The target was a GNAT family N-acetyltransferase from Staphylococcus auricularis, one of a large group of enzymes that transfer acetyl groups from acetyl-CoA. The site lay across an N-terminal loop and helix, a short acidic stretch, and the strands and loops beside them. The binder was a nanobody, numbered here sequentially along its chain. All structures and binding effects were computed rather than measured, and they could be mistaken.

Target sequence: MKFEVVTTKAQLEDVFEVRKAVFVKEQDVPLDIEIDEYEHEATHIVGYNETDKAIACACFRPYTNDSTIKVERVAISSDQRGQGLGFKLMRFVEEQARKEGYTHAILNAQSHAQGFYERLGYHVTGSPFYEANIEHITMKKPL

Starting nanobody: EVQLVESGGGLVQAGGSLRLSCVASGITRPLLKMAWYRQPPGNERDWVATINGEILYYADSVKGRFTVSRDNAKNTLYLQMNSLEPEDTATYYCWDFQNRIWGQGTLVTVSS

This is the structural model for those sequences.
């Protein structure tokens, strides 16, 4: 399992294929909501299995102030889940953000994933809300 | 400490071209992700273009007219601006995503 910061066109295409498989096909998130105007600001992370197939992605971008990132688009391919890969992905994201000088992370978790982020040290801030007909809760963590 | 210095601005007639440069100093490795922004007189700073390794992004208003590129041997980011219009008049700034710093800016004035 190998996580990389995206800097090539091939890596970016791999990120979009994982995103489409997880968010568009599995969760019925409309494509126009899935691809937004913040793409150029984001740091994208892609994860590959031992056969070089892209199976994981996430991104983060600057949020509100100079010290906080917003983590978005966290996805593991459905056939790869249950192996602790989500924890490894988030550890890589957080380490990259620390290298870039950030001190906090915020995310809007789908409500069913709240426990996953709590085990990573995120805590709920605010009330549940809906986006793309999926319930979310905002969570935050010091890095 | 990393510093960014823009140059290449000036007065040009509409339809003309300019190439802006942003030289990075104090770096230990090439800056992979950088951007150009511009601030028209009396207005807020607007995004123009971003380069991230091989990946290029452009604002809709400059697509087809502007090209961002980089020369890693010179630690220099470029913005080639063609088919300039009076609406392109602004101070142009480069931005380094890794160190989160701005350059001082270079003024571009496009006359009709």
């Amino acid at each position: 399992m190998k996580f990389e910061v995206v800097t090539t066109k091939a890596q970016l295409e791999d990120v979009f294929e994982v995103r489409k498989a997880v968010f568009v096909k599995e969760q019925d998130v409309p494509l126009d909501i899935e691809i937004d105007e913040y793409e150029h600001e984001a740091t994208h992370i892609v994860g590959y299995n031992e056969t070089d197939k892209a199976i994981a992605c996430a991104c983060f971008r600057p949020y509100t102030n100079d010290s906080t990132i917003k983590v978005e688009r966290v996805a593991i391919s459905s056939d790869q889940r249950g192996q602790g890969l989500g924890f490894k992905l988030m550890r890589f994201v957080e380490e990259q953000a620390r290298k870039e000088g950030y001190t906090h992370a915020i995310l809007n978790a789908q409500s069913h994933a709240q426990g996953f982020y709590e085990r990573l040290g995120y805590h709920v801030t605010g009330s549940p809300f809906y986006e793309a007909n999926i319930e979310h809760i905002t969570m935050k963590k010091p890095l | 400490e990393v510093q960014l210095v823009e140059s290449g601005g000036g007065l040009v007639q509409a339809g003309g071209s300019l190439r802006l440069s942003c030289v990075a100093s104090g770096i230990t490795r090439p800056l992979l992700k950088m951007a150009w922004y511009r601030q028209p007189p009396g207005n807020e700073r607007d995004w123009v273009a971003t380069i991230n390794g091989e990946i290029l992004y452009y604002a809709d208003s400059v697509k087809g007219r502007f090209t961002v590129s980089r020369d890693n041997a010179k630690n220099t980011l470029y913005l080639q601006m063609n088919s300039l219009e009076p609406e392109d008049t602004a101070t142009y700034y480069c931005w380094d995503f890794q160190n989160r710093i701005w350059g001082q800016g270079t003024l571009v004035t496009v006359s009709s």

In the starting model, the nanobody's W47 (framework), T50 and Y57 (both CDR2) gathered around the target's H40, while K33 in CDR1 hydrogen-bonded to the backbone there. Binder E54 and I55, also in CDR2, lay along target T7 and T8. From CDR3, F97 rested on target E41, and R100 reached target D66, G101 and Y102. Every mutation below was made in the nanobody, on the current lead.

The first trial was T50->Q + I55->H, and this variant, modelled with the target, seemed a much weaker binder. T50 had hydrogen-bonded to target H40, and I55 had nestled against target T7, T8 and L12. The variant could not be placed reliably, so its new contacts were unknown. Glutamine may have been too long, or histidine too polar for a spot beside a leucine.

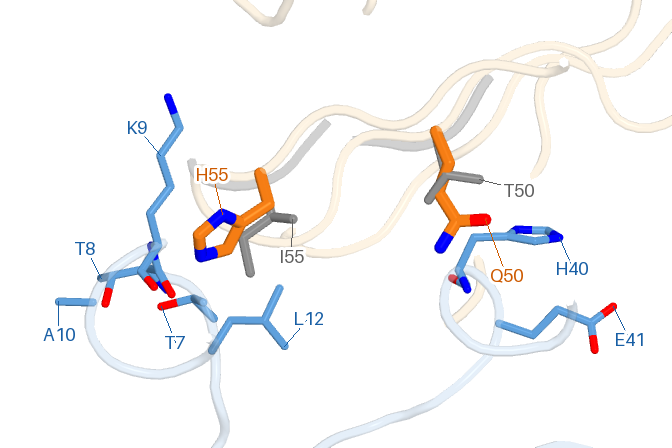
T50->Q + I55->H laid onto the starting pose near target T7, L12 and H40, with old side chains in gray, new ones in orange and target residues in blue. Throughout, dashed lines are the polar contacts of just the one model drawn; the text goes by what most predictions agree on, which may be fewer bonds.

Y57->R + R100->L was predicted to make the nanobody bind far worse. The tyrosine had lain against target E39 and H40, and the arginine had hydrogen-bonded to the backbone of target D66 and G101. Again no trustworthy pose emerged. Losing an aromatic face could have mattered, as could installing a leucine, whose side chain cannot form hydrogen bonds.

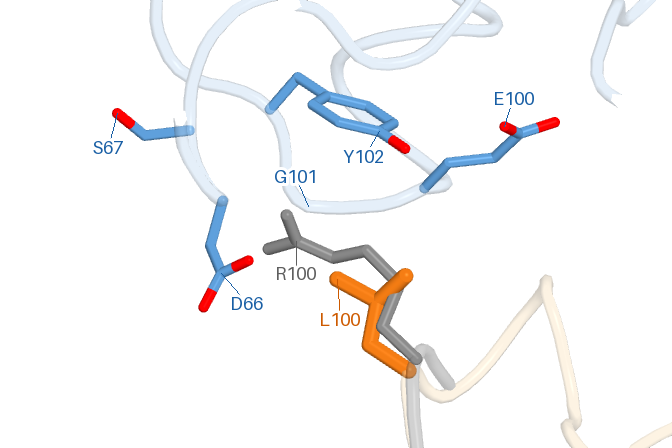
R100->L laid onto the starting pose near target D66, G101 and Y102.

Next to the current lead, still the starting design, E54->D + I55->Q bound much more weakly in the prediction. E54 had paired backbone to backbone with target T7 and leaned on T8. With no dependable model the cause stayed open, though this was another polar replacement for the greasy I55.

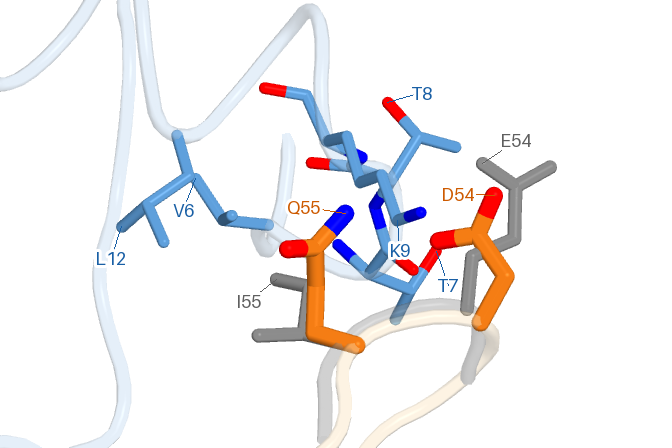
E54->D + I55->Q laid onto the starting pose beside target T7, T8 and L12.

Following K33->H + G53->H, the modelled complex was more stable, and both mutations were carried forward. K33 had bonded to the backbone of target H40, E41 and A42. Histidine kept the H40 bond and laid its ring against E41. In CDR2, G53 had only grazed target T7, whereas H53 packed against it. Binder T50 and Y57 also gained packing on target H40 and L12, respectively, although N52 lost a bond to the backbone of target V6. A snugger fit probably outweighed the lost bonds, but neither histidine could be credited alone.

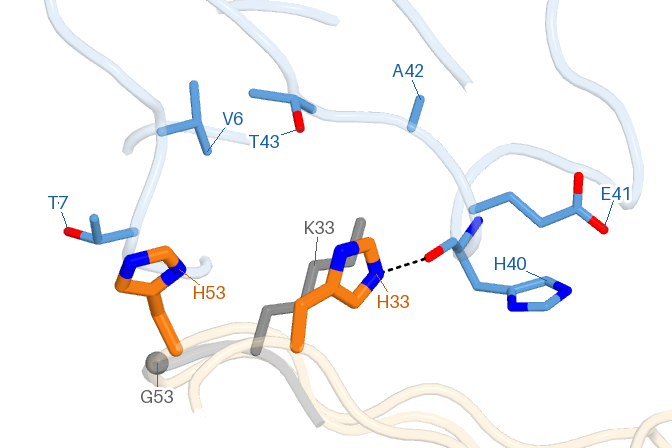
K33->H + G53->H with target T7, H40, E41 and A42.

With N52->E + Y57->W, engagement with the target was expected to strengthen, and this variant became the current lead. N52, in CDR2, had brushed target T7 and A42, and glutamate came near more of the surface without gripping it. Tryptophan covered the same target residues as tyrosine, L12, E39 and H40. Its broader ring may have buried that patch more fully, though the contacts did not settle this.

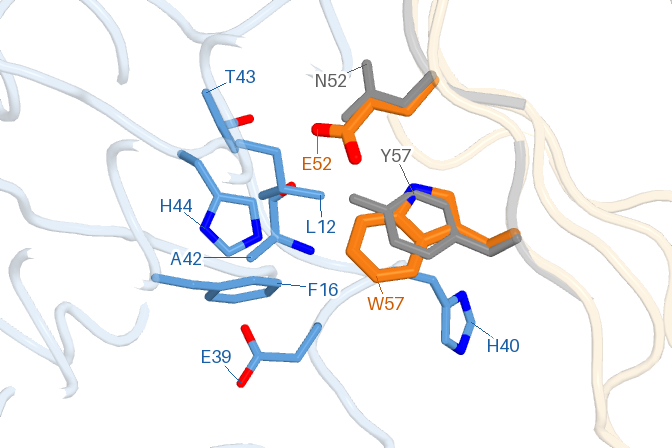
N52->E + Y57->W with target L12, E39, H40 and A42.

The W57->Y + F97->R variant looked a far weaker binder in the model and was dropped. Tyrosine retained the tryptophan's partners, while arginine traded the phenylalanine's packing on target E41 for a hydrogen bond to its backbone. The smaller ring or a poorly satisfied charge might have contributed, but such modest contact changes did not account for so large a fall.

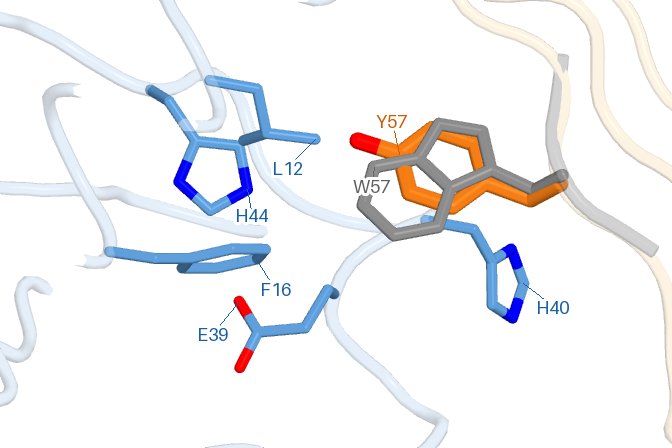
W57->Y with target L12, E39 and H40.

H53->Q + E54->Y made predicted binding much worse. Glutamine still touched target T7, as histidine had. Tyrosine preserved the backbone pairing with T7, but its side chain packed on T7 where the glutamate had packed on T8. So little changed that the size of the loss went unexplained.

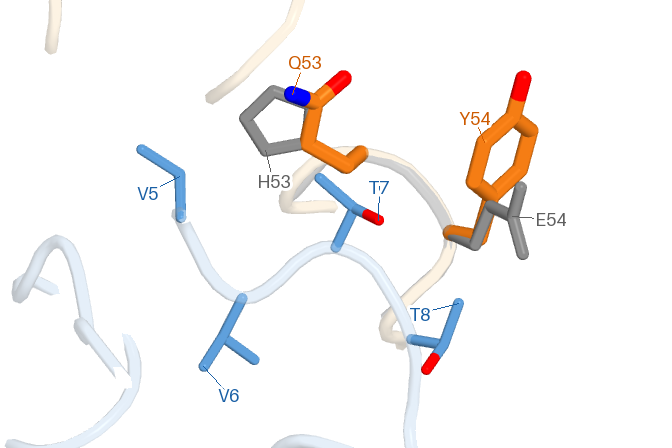
H53->Q + E54->Y with target V6, T7 and T8.

Compared with the current lead, E52->N + F97->R was computed to bind better, and it took over. Position 52 returned to asparagine and still made only glancing contact. Where F97 had simply rested on target E41, R97 now hydrogen-bonded to the backbone of E41 and F60 and to T43 and Y102. It also packed on target P62 and formed a salt bridge with target E100. Nearby, binder W95 in CDR3 settled onto target E41 and P62, and binder R100 gained a bond to the backbone of target D66.

Arginine's long, positive, donor-rich side chain seemed well suited to this acidic, polar hollow. Yet the same mutation had fared badly alongside E52 and Y57, so any benefit apparently depended on the rest of the interface.

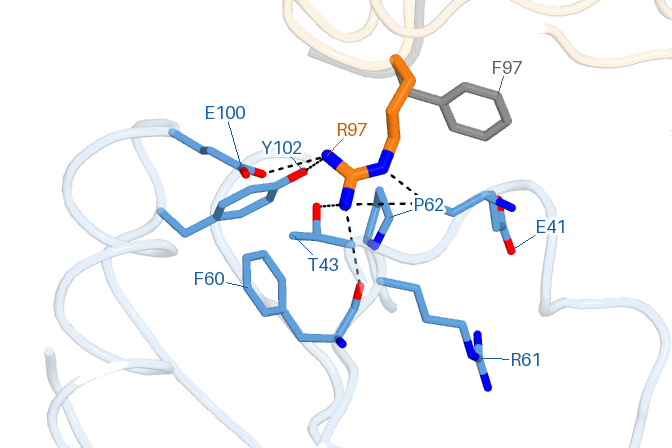
F97->R with target E41, T43, F60, P62, E100 and Y102.

After H33->N + T50->S, the complex was predicted to be far less stable. Asparagine made no lasting contact where histidine had held target H40 and E41. Serine, lacking threonine's methyl group, hardly reached H40. Binder W95 also lost its packing, and R97 its bond to target F60, suggesting that smaller side chains here loosened CDR3 too.

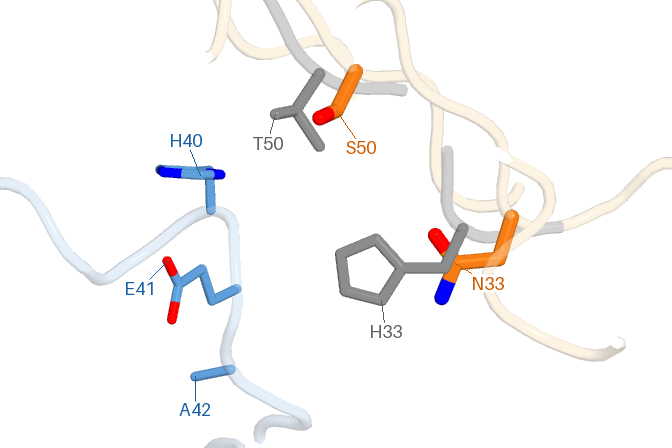
H33->N + T50->S with target H40, E41 and A42.

The T50->L + H53->Y variant's modelled hold on the target faded sharply. Leucine packed on target H40 but could not supply threonine's hydrogen bond, while tyrosine kept target T7 and added V5. Meanwhile, binder H33 lost its contacts with H40 and E41, and W47 lost its bond to H40. The extra bulk may have upset the arrangement around that target histidine.

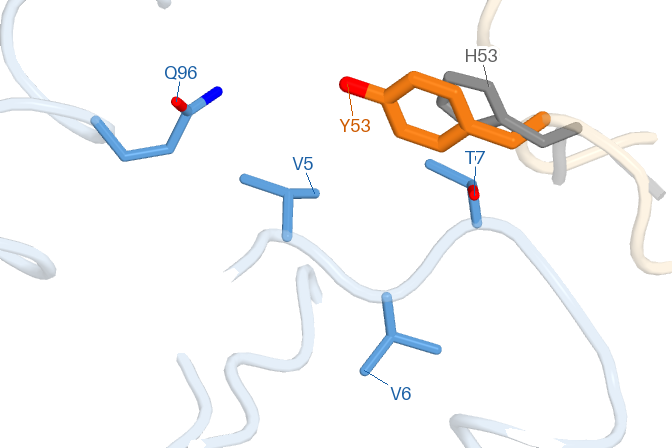
H53->Y with target V5, V6 and T7.

Modelled in complex, H33->Q + W57->Y appeared to be a much weaker binder. Glutamine gave up the histidine's hold on target H40 and E41 and merely skimmed T43. Tyrosine stayed on target E39 and H40 but no longer reached L12. Packing by binder T50 and W95 disappeared as well. As with asparagine, an amide seemed a poor substitute for the ring at position 33.

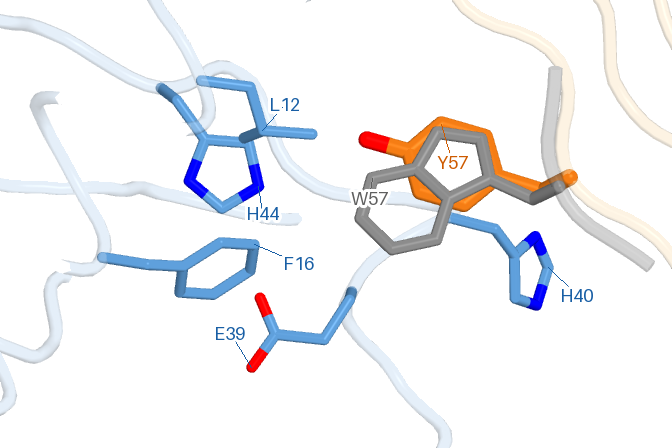
W57->Y with target L12, E39 and H40.

E54->D + R97->K was expected to weaken binding greatly. Aspartate kept the backbone pairing with target T7 but fell short of T8. Lysine still contacted target E41, T43 and P62, yet lost the bonds to F60 and Y102 and the salt bridge with E100. Binder W95 and R100 shed contacts too. Both mutations preserved charge, so reach and shape probably mattered: a lysine amine cannot span as many partners as arginine's flat, forked tip.

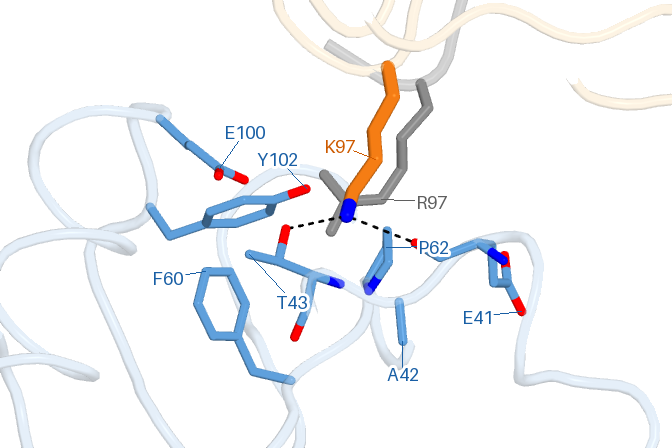
R97->K with target E41, T43, F60, E100 and Y102.

Against the current lead, R97->I + R100->T bound worse in the prediction. Isoleucine packed on target E41 and P62 but made none of R97's polar contacts. Threonine still touched target D66, without R100's bonds to the D66 and E100 backbone or to Y102. Binder Q98 picked up target E100 and Y102, perhaps cushioning the loss, while W95 came away from the surface.

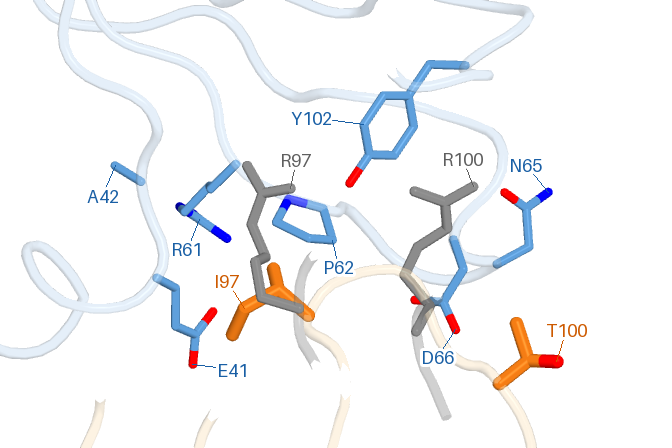
R97->I + R100->T with target E41, P62, D66 and Y102.

Following W57->Y + R97->Y, the computed complex was less stable. Y57 kept all the tryptophan's partners. Y97, like the isoleucine, offered only packing on target E41 and P62, and binder W95 again lost contact. A new bond from binder N52 to the backbone of target A42 apparently did not make up for these changes.

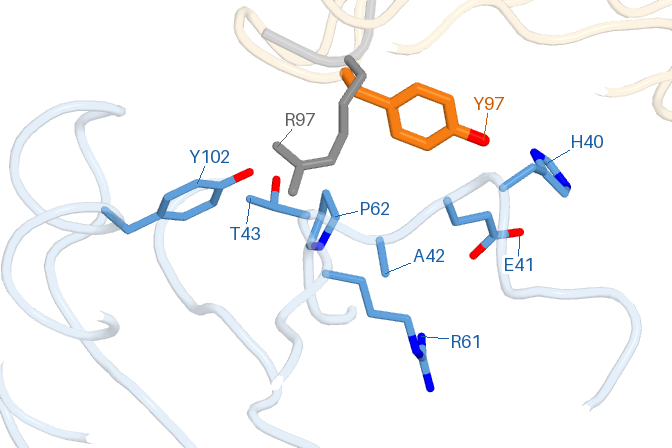
R97->Y with target E41, T43, P62 and Y102.

With E54->D + W95->D, predicted engagement with the target fell steeply, and the nanobody shifted its pose. D54 lost the backbone pairing with target T7. D95 made no steady contact where tryptophan had covered target E41 and P62, and its negative charge may have been repelled by E41. Binder N52 and H53 found new partners, but H53 left target T7, W47 lost its bond to H40, and R97 lost its bond to E41.

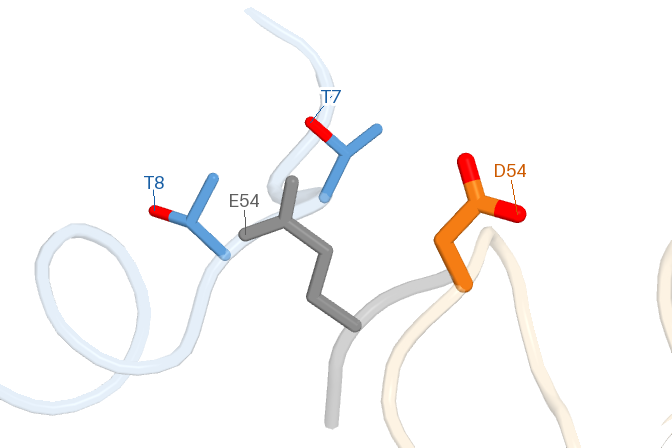
E54->D with target T7 and T8.

The best design overall was therefore the one produced by E52->N + F97->R. It differed from the start by K33->H + G53->H + Y57->W + F97->R, had a confidently modelled interface, and was predicted to bind far better.

Final nanobody: EVQLVESGGGLVQAGGSLRLSCVASGITRPLLHMAWYRQPPGNERDWVATINHEILWYADSVKGRFTVSRDNAKNTLYLQMNSLEPEDTATYYCWDRQNRIWGQGTLVTVSS

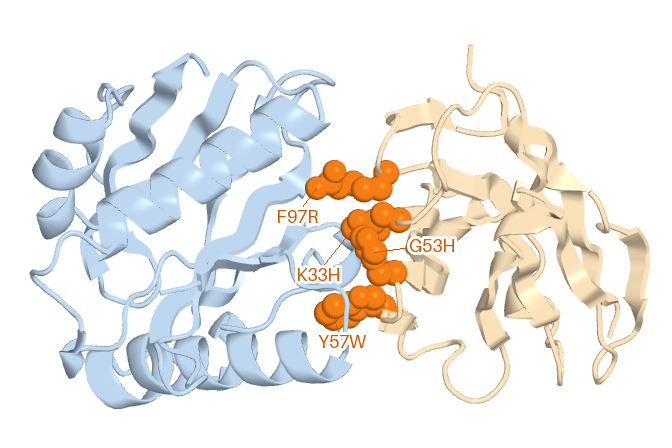
The whole final complex, with the target in pale blue, the nanobody in pale orange and side chains that differ from the start as orange spheres.

Because mutations came in pairs, the preference at any single position remained an inference. Around target H40 and E41, the predictions favored side chains that both packed and hydrogen-bonded: binder H33, W47 and T50. Along target T7, T8 and L12, they favored a histidine ring at 53, glutamate at 54 with its backbone pairing intact, hydrophobic I55 and a broad tryptophan at 57. In CDR3, they favored W95 over target E41 and P62, arginine at 97 reaching target E100, and arginine at 100 bonding to target D66 and Y102.

The changes to avoid, on the same predictions, were amides at 33, a smaller or bulkier residue at 50, aspartate at 54 or 95, polar residues at 55, and replacements for either CDR3 arginine that gave up its hydrogen bonds.